Designing a nanobody against a DUF7683 domain-containing protein

The target is a DUF7683 domain-containing protein from Sulfurospirillum halorespirans.

Target sequence: MNMIIYEIECYEKKSDKYVKSISLPNNGDKFYRNFLNIEDNNLPMYGIEITPEIQKKFKMELNIDIDINKYYCIFAELSQ

Starting nanobody, numbered sequentially rather than by an antibody scheme: EVQLVESGGGLVQAGGSLRLSCVASGIKIRFVSMAWYRQPPGNERDWVATIWRERATYADSVKGRFTVSRDNAKNTLYLQMNSLEPEDTATYYCWDLSNQIWGQGTLVTVSS

Predicted complex (target, then binder):
């Protein structure tokens, strides 16, 4: 069974150490590709750093707070 | 502010090799997906390769000949191009998927 997990991975800025993950709704690849503005289907939609523009989208559309000032925050799609 | 600076392009004979570099600032490339694109003269930009962590993916036309890699300490993305063909002639760009930022490009010309 191929289960897709969407999350934001947070890393400490000075040490680059993993701190935590923020779980995201299972809204599917089409939703997140459009949400992240990744139009070229050859490109992955993982390993995407959360920019201020994308941070605002997460707050406005999903009510999810992502602290990009404190952490390097990376969108990841994981397959189980 | 993210900036990407490509270098290493030049004139090379078919069958030859080049290594392109892309020095990044304003982003830590170890955390993010980075890509190489190329634009042949008079054509649109075409995807070449993408790298994230230990995963690299390639366009069919370059598989087995090109290798994307990075040096996290130098914050630099590389494209090793071997067995070059005249059809590889293009301006090569690195691209930051997260910020949707292009470098200025570096021209590769492959002569027969």
């Amino acid at each position: 069974m191929n289960m897709i997990i969407y999350e934001i991975e947070c890393y400490e800025k000075k040490s680059d150490k993993y701190v935590k993950s923020i779980s995201l709704p299972n809204n599917g690849d089409k939703f997140y590709r459009n949400f992240l503005n990744i139009e070229d289907n050859n490109l992955p939609m993982y390993g995407i750093e959360i920019t201020p523009e994308i941070q605002k989208k997460f707050k406005m559309e999903l009510n999810i707070d992502i602290d990009i000032n404190k952490y390097y925050c990376i969108f990841a799609e994981l397959s189980q | 502010e993210v900036q990407l600076v490509e270098s290493g392009g030049g004139l090379v004979q078919a069958g030859g090799s080049l290594r392109l570099s892309c020095v990044a600032s304003g982003i830590k490339i170890r955390f993010v997906s980075m890509a190489w694109y190329r634009q042949p003269p008079g054509n649109e930009r075409d995807w070449v390769a993408t790298i994230w962590r230990e995963r690299a993916t390639y366009a069919d036309s370059v598989k087995g000949r090109f290798t994307v890699s990075r040096d996290n300490a130098k914050n630099t993305l590389y494209l090793q191009m071997n067995s070059l063909e005249p059809e590889d002639t293009a301006t090569y760009y690195c691209w930051d998927l997260s910020n949707q930022i292009w470098g200025q490009g570096t021209l590769v010309t492959v002569s027969s």

All structures and binding effects here are predictions from computer-modelled interfaces, not measurements.

1. How does the starting nanobody respond to T57→D + L97→Q, in CDR2 and CDR3? Result: It ranks far higher, and this design becomes the parent sequence. T57 has no consistent partner, whereas D57 rests against target P44 and hydrogen-bonds to Y46. L97 lies against target L43, P44 and I48; Q97 keeps L43 and I48, adds I38 and hydrogen-bonds to the N37 backbone. Glutamine may suit this spot because its stem covers hydrophobic surface while its amide reaches a polar partner. The gain belongs to the pair.

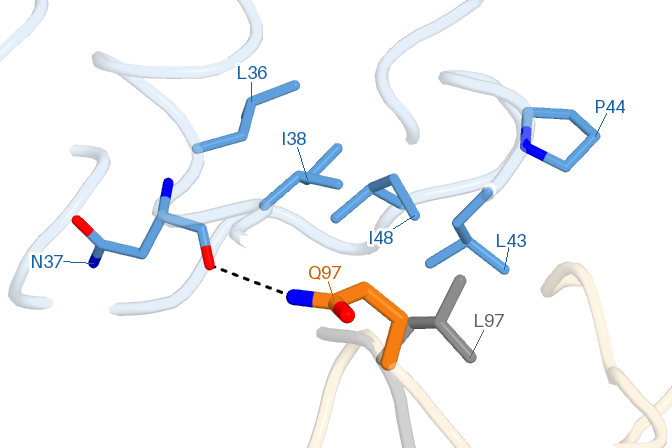
L97→Q, with the old side chain gray, the new one orange and target residues blue, including N37, I38, L43 and I48. The close-ups each come from a single predicted structure, whose polar contacts are dashed; the description keeps to bonds found in a majority of the models.

2. What does A56→I + S98→N, in CDR2 and CDR3, do? Result: Predicted binding is much weaker. A56 only grazes target Y46, and I56 finds no lasting partner. N98 preserves serine's hydrogen bond to the target E49 backbone and adds contact with I48. However, the binder's framework Y37 loses target D40 and L43, which suggests that the cost comes from a shift elsewhere in the interface.

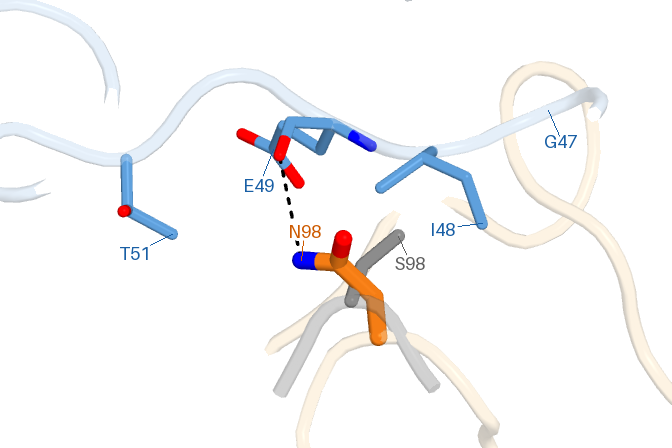
S98→N beside target G47, I48, E49 and T51.

3. How does A35→Y + R53→H, in CDR1 and CDR2, compare with the parent sequence? Result: It ranks far lower. Y35 meets target L43 more fully than alanine does. But R53 forms a salt bridge with target E9 and a hydrogen bond with Y11, and the shorter, mostly neutral histidine scarcely reaches either. Binder Y37 also loses target D40, so either substitution could be responsible.

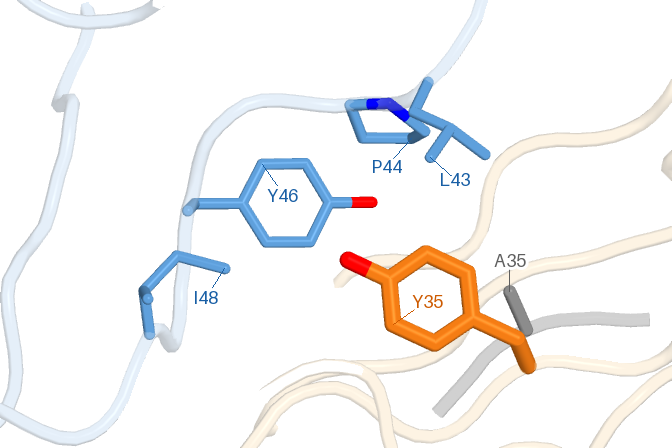
A35→Y near target L43, P44, Y46 and I48.

4. What follows from R53→K + S98→L? Result: The pair is predicted to diminish binding sharply. K53 reproduces arginine's links to target E9 and Y11. L98 leans on target E49 and T51 but lacks serine's hydrogen bond to the E49 backbone, and binder Q97 loses its bond to target N37. These lost CDR3 bonds are a plausible cause, although lysine is not tested alone.

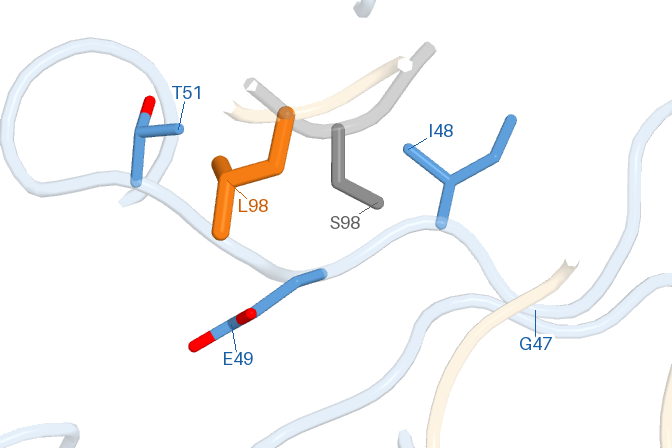
S98→L beside target I48, E49 and T51.

5. What is the effect of S33→R + T50→K, in CDR1 and CDR2? Result: The design ranks far lower, and the model cannot place it reliably. In the parent sequence, S33 nestles against target Y46 and G47 and hydrogen-bonds to their backbone, while T50 touches target P44 and Y46. Long, charged side chains probably find too little room here.

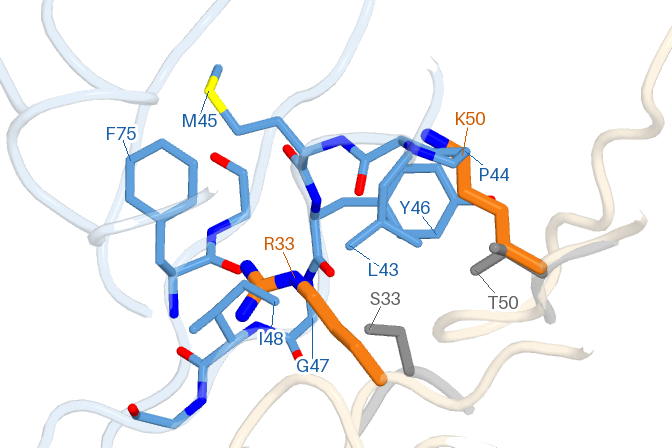
S33→R + T50→K laid onto the earlier design's pose, near target P44, Y46 and G47.

6. How does F31→N + V32→N, both in CDR1, fare? Result: Predicted binding is much weaker. F31 spans target Y11, D16 and Y72, whereas N31 keeps only Y72, adding a hydrogen bond through its backbone. Position 32 is marginal with either side chain. Binder K28 loses its salt bridge to target D16, and binder S33 its backbone pairing with target G47. A small polar residue may cover the tyrosines too poorly to hold the loop in place.

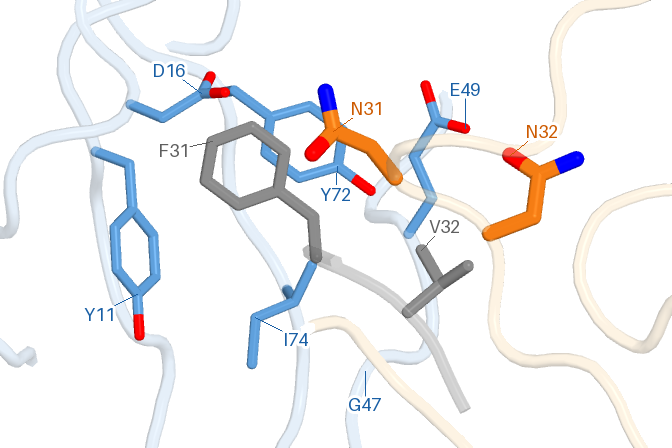
F31→N + V32→N near target Y11, D16, E49 and Y72.

7. Where does R53→W + Q97→D place the design? Result: It ranks far below the parent sequence, with no dependable binding geometry. Tryptophan cannot replace arginine's salt bridge to target E9, and aspartate would bring a charge to the hydrophobic patch of target I38, L43 and I48. Both explanations are inferred from the parent's structure.

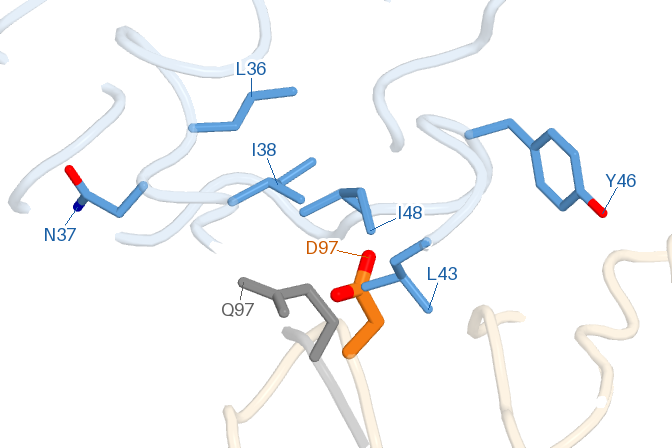
Q97→D laid onto the earlier design's pose, near target N37, I38, L43 and I48.

8. What happens with F31→V + S98→K? Result: These substitutions are predicted to diminish binding greatly. V31 touches target D16 but no longer Y11 or Y72. K98 trades serine's bond to the target E49 backbone for a salt bridge with that residue, while binder R53 loses its own with target E9. The new charge pair does not appear to make up for these losses.

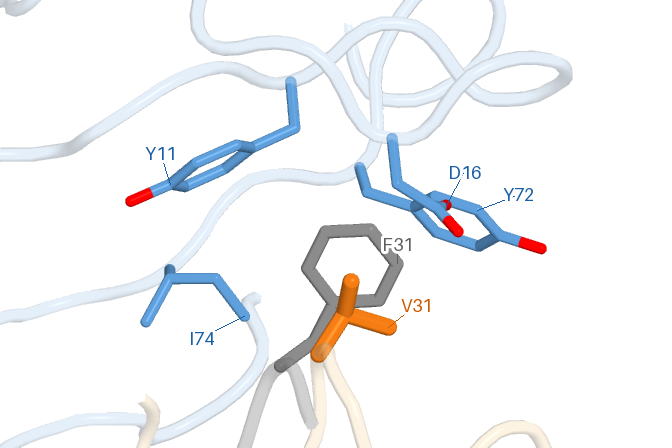
F31→V beside target Y11, D16, Y72 and I74.

9. What does Q97→D do by itself? Result: The design ranks lower. Aspartate loses the hydrogen bond to target N37 and only brushes I38, E39 and I48, and binder Y37 loses its bond to target D40. A short, negative side chain seems ill suited to hydrophobic surface bordered by acidic residues. The drop is smaller than in design 7, suggesting that R53→W adds harm there.

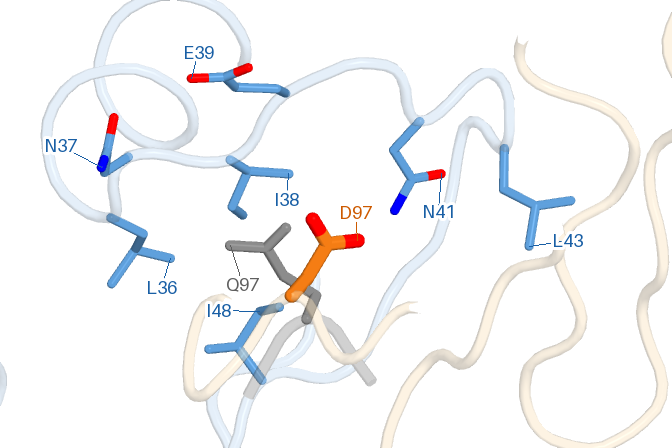
Q97→D near target N37, I38, E39, L43 and I48.

10. How does M34→I + E54→D, in CDR1 and CDR2, affect the design? Result: Predicted binding is stronger, and both substitutions enter the parent sequence. Neither position touches the target consistently, before or after, so contacts do not explain the gain. An effect on loop shape is possible, since these residues sit next to the binder's S33 and R53.

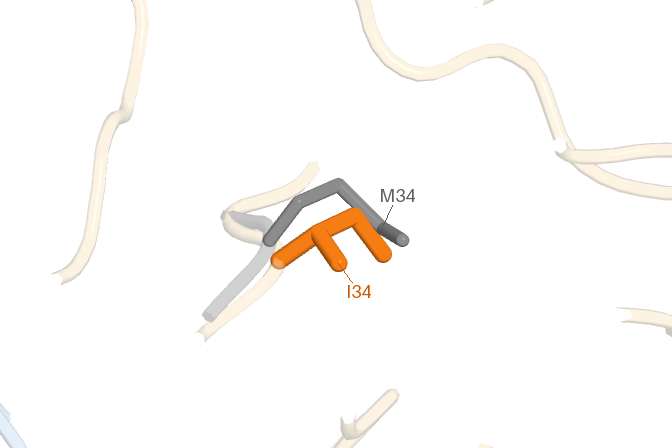
M34→I, with no target residue close enough to be drawn.

11. How does R30→L + R53→S, in CDR1 and CDR2, compare? Result: It ranks far lower. R30 and R53 form salt bridges with target D16 and E9, respectively. L30 hardly meets D16, and S53 touches target Y46 instead of E9. Binder S33 also loses part of its hold on target Y46 and G47. Removing positive charges that face acidic residues is the likely cost.

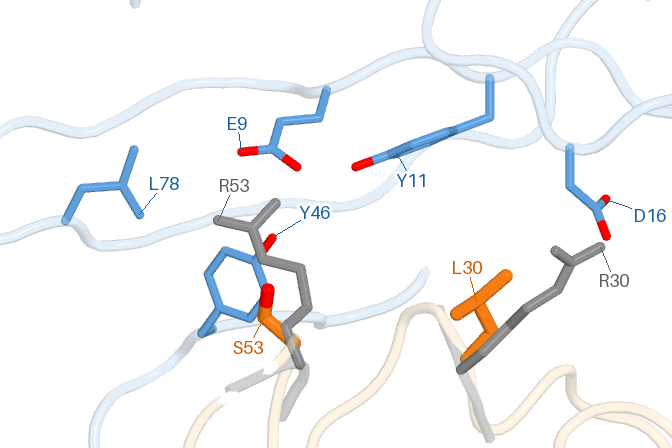
R30→L + R53→S near target E9, Y11, D16 and Y46.

12. What comes of V32→Y + R55→E, in CDR1 and CDR2? Result: The design ranks far lower, and its placement on the target is uncertain. V32 sits just within reach of target G47, E49 and I74, where a tyrosine ring may be too bulky. R55 lies against target Y46, and glutamate reverses its charge in front of an acid-rich surface. The two effects cannot be separated.

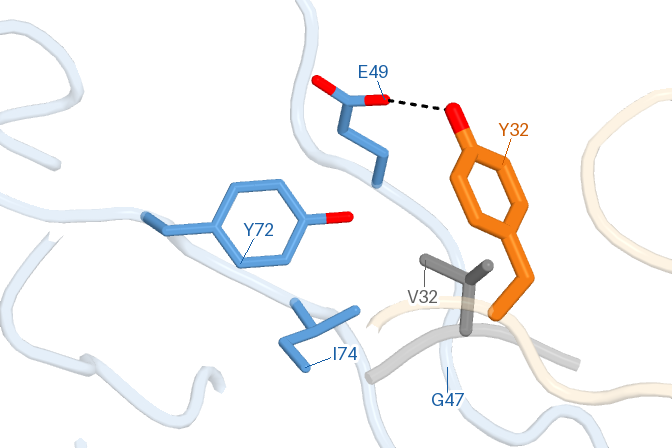
V32→Y near target G47, E49, Y72 and I74.

13. What is the outcome of R53→A + Q97→L? Result: Predicted binding is much weaker. A53 gives up the salt bridge to target E9 and merely skims Y46. Leucine, the original residue at 97, retains target L43 but loses I38, I48 and the hydrogen bond to N37. Neither hydrocarbon side chain can supply the polar link it replaces, which may explain the drop.

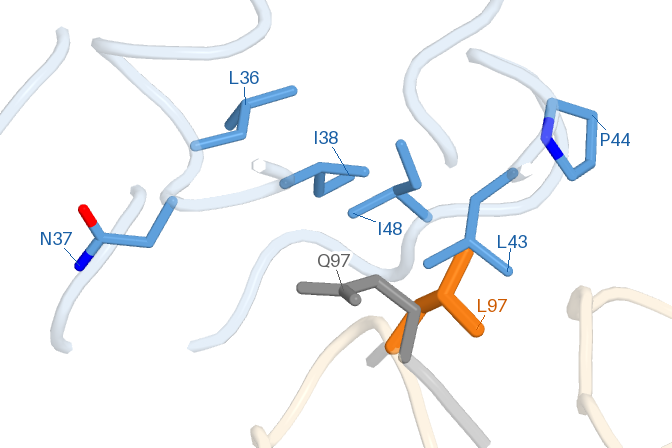
Q97→L among target N37, I38, L43 and I48.

14. How does CDR1 respond to K28→P + S33→Y? Result: The design ranks far lower, and no trustworthy complex emerges. Proline removes K28's salt bridge to target D16 and restricts the loop's backbone. Tyrosine puts a large ring where S33 fits closely against target Y46 and G47. As in design 5, crowding at 33 is plausible but not isolated.

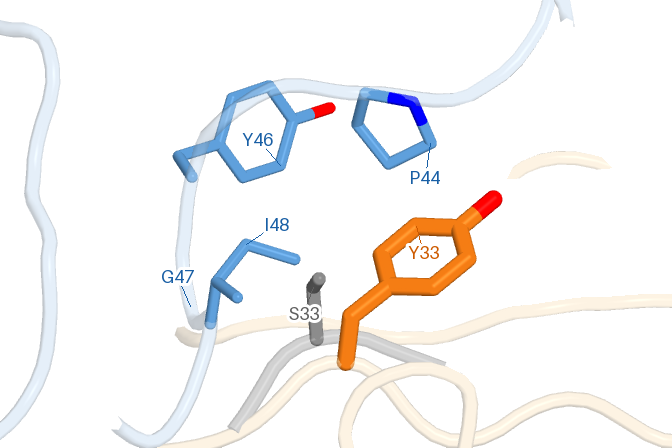
S33→Y beside target P44, Y46, G47 and I48.

15. What does I34→M + Q97→A do? Result: It is predicted to diminish binding substantially. Restoring methionine undoes part of design 10 at a position that still has no regular target partner. A97 loses the bond to target N37 and makes only glancing contact with I38, L43 and I48. Alanine seems too short for this patch, though M34 may share the cost.

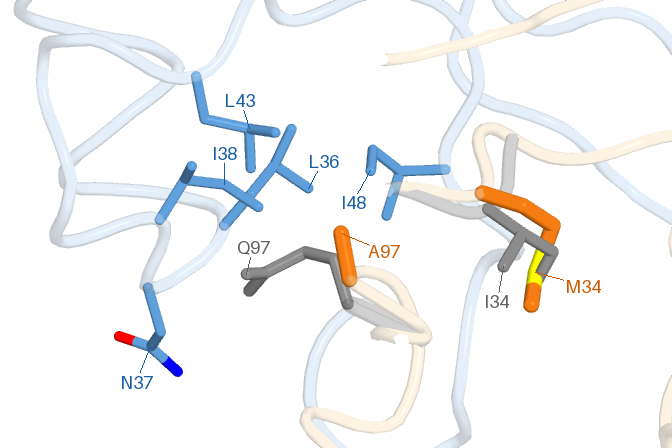
I34→M + Q97→A, with target N37, I38, L43 and I48.

16. How does R53→S + S98→R fare? Result: It ranks far lower, without a convincing docked arrangement. Serine at 53 cannot form the salt bridge to target E9. Arginine at 98 could in principle pair with target E49, but it replaces a compact residue bonded to that residue's backbone and may be too large.

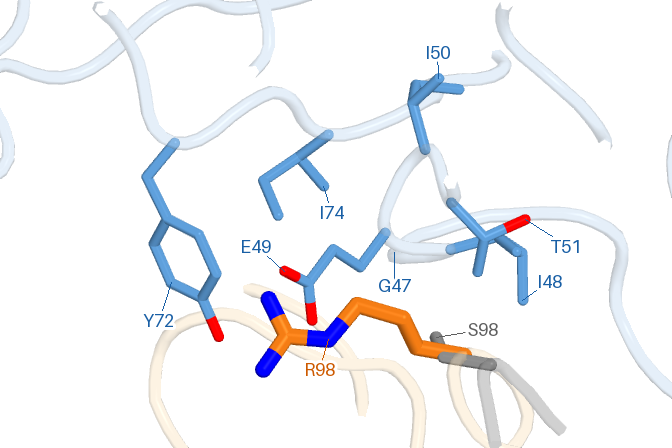
S98→R laid onto the earlier design's pose, near target I48, E49 and T51.

17. What is the effect of F31→R + S33→N? Result: Predicted binding is essentially unchanged, and the parent sequence is kept. R31 gives up target Y11 and I74 but retains Y72, hydrogen-bonds to the K13 backbone and forms a salt bridge with D16, while binder K28 loses its bridge to that residue. N33 preserves the bond to target Y46 and the backbone pairing with G47. Gains and losses may roughly cancel.

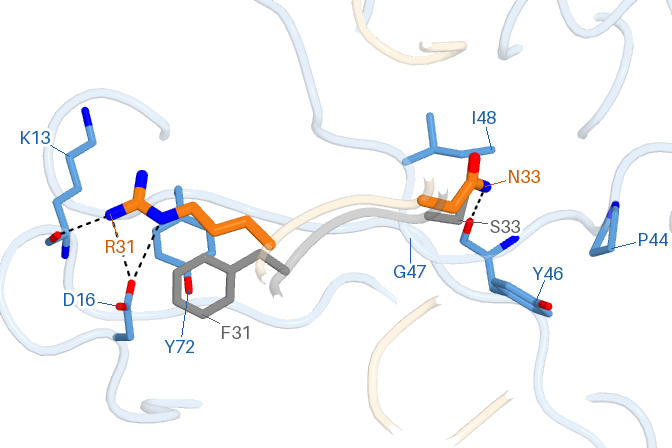
F31→R + S33→N near target K13, D16, Y46, G47 and Y72.

18. What happens with F31→L alone? Result: It is predicted to boost binding, and L31 joins the parent sequence. Leucine keeps phenylalanine's contacts with target Y11, D16 and Y72 and loses I74. No new contact accounts for the gain. Leucine may simply fit more comfortably while still reaching the tyrosines, which the shorter valine fails to do in design 8.

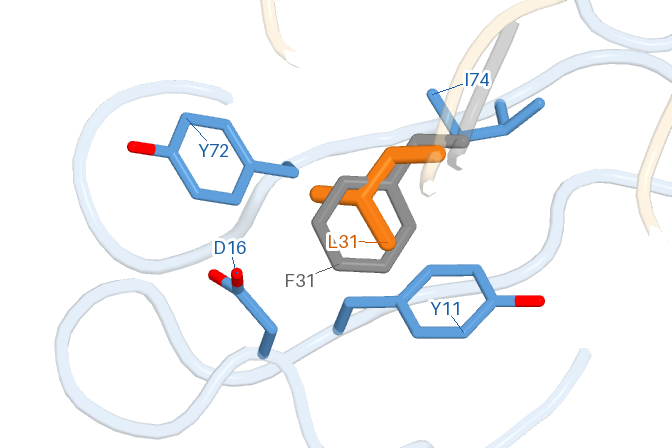
F31→L beside target Y11, D16, Y72 and I74.

19. What does T50→I alone do in CDR2? Result: Predicted binding is much weaker. Isoleucine keeps threonine's contacts with target P44 and Y46 and adds L43. Yet binder Y37 loses target L43, and binder S33 loses its hydrogen bond to the target Y46 backbone. The extra bulk appears to displace useful neighbours, so added hydrophobic contact need not mean a better interface.

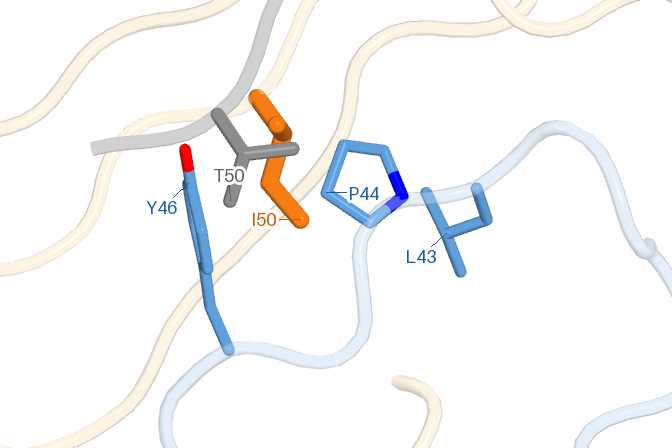
T50→I beside target L43, P44 and Y46.

Design 18 is the best overall. It carries F31→L + M34→I + E54→D + T57→D + L97→Q, ranks far higher than the starting nanobody and has a confidently predicted interface.

Final sequence: EVQLVESGGGLVQAGGSLRLSCVASGIKIRLVSIAWYRQPPGNERDWVATIWRDRADYADSVKGRFTVSRDNAKNTLYLQMNSLEPEDTATYYCWDQSNQIWGQGTLVTVSS

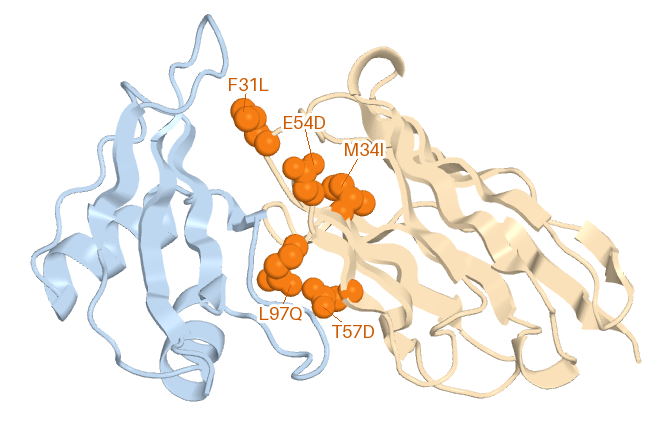
The final complex, with the target pale blue, the binder pale orange and side chains that differ from the start as orange spheres.

The predictions favor a close fit around target L43, P44, Y46 and G47. That means a compact polar residue at binder position 33 (serine, or perhaps asparagine), threonine at 50 and aspartate at 57, supported by the aromatic Y37, W47 and W52. Positive side chains at 28, 30 and 53 complement target D16 and E9. Leucine is preferred at 31, against target Y11 and Y72. In CDR3, Q97 combines hydrophobic contact with a bond to the target N37 backbone, which Q100 also reaches, and S98 bonds to the target E49 backbone. I34 and D54 are favored as a pair, despite having no steady contacts.

The clearest substitutions to avoid are isoleucine at 50 and aspartate at 97, each predicted to weaken binding by itself. Designs with bulky residues at 32, 33 or 35, or without R53 or S98, also rank much lower, though that evidence comes only from paired substitutions.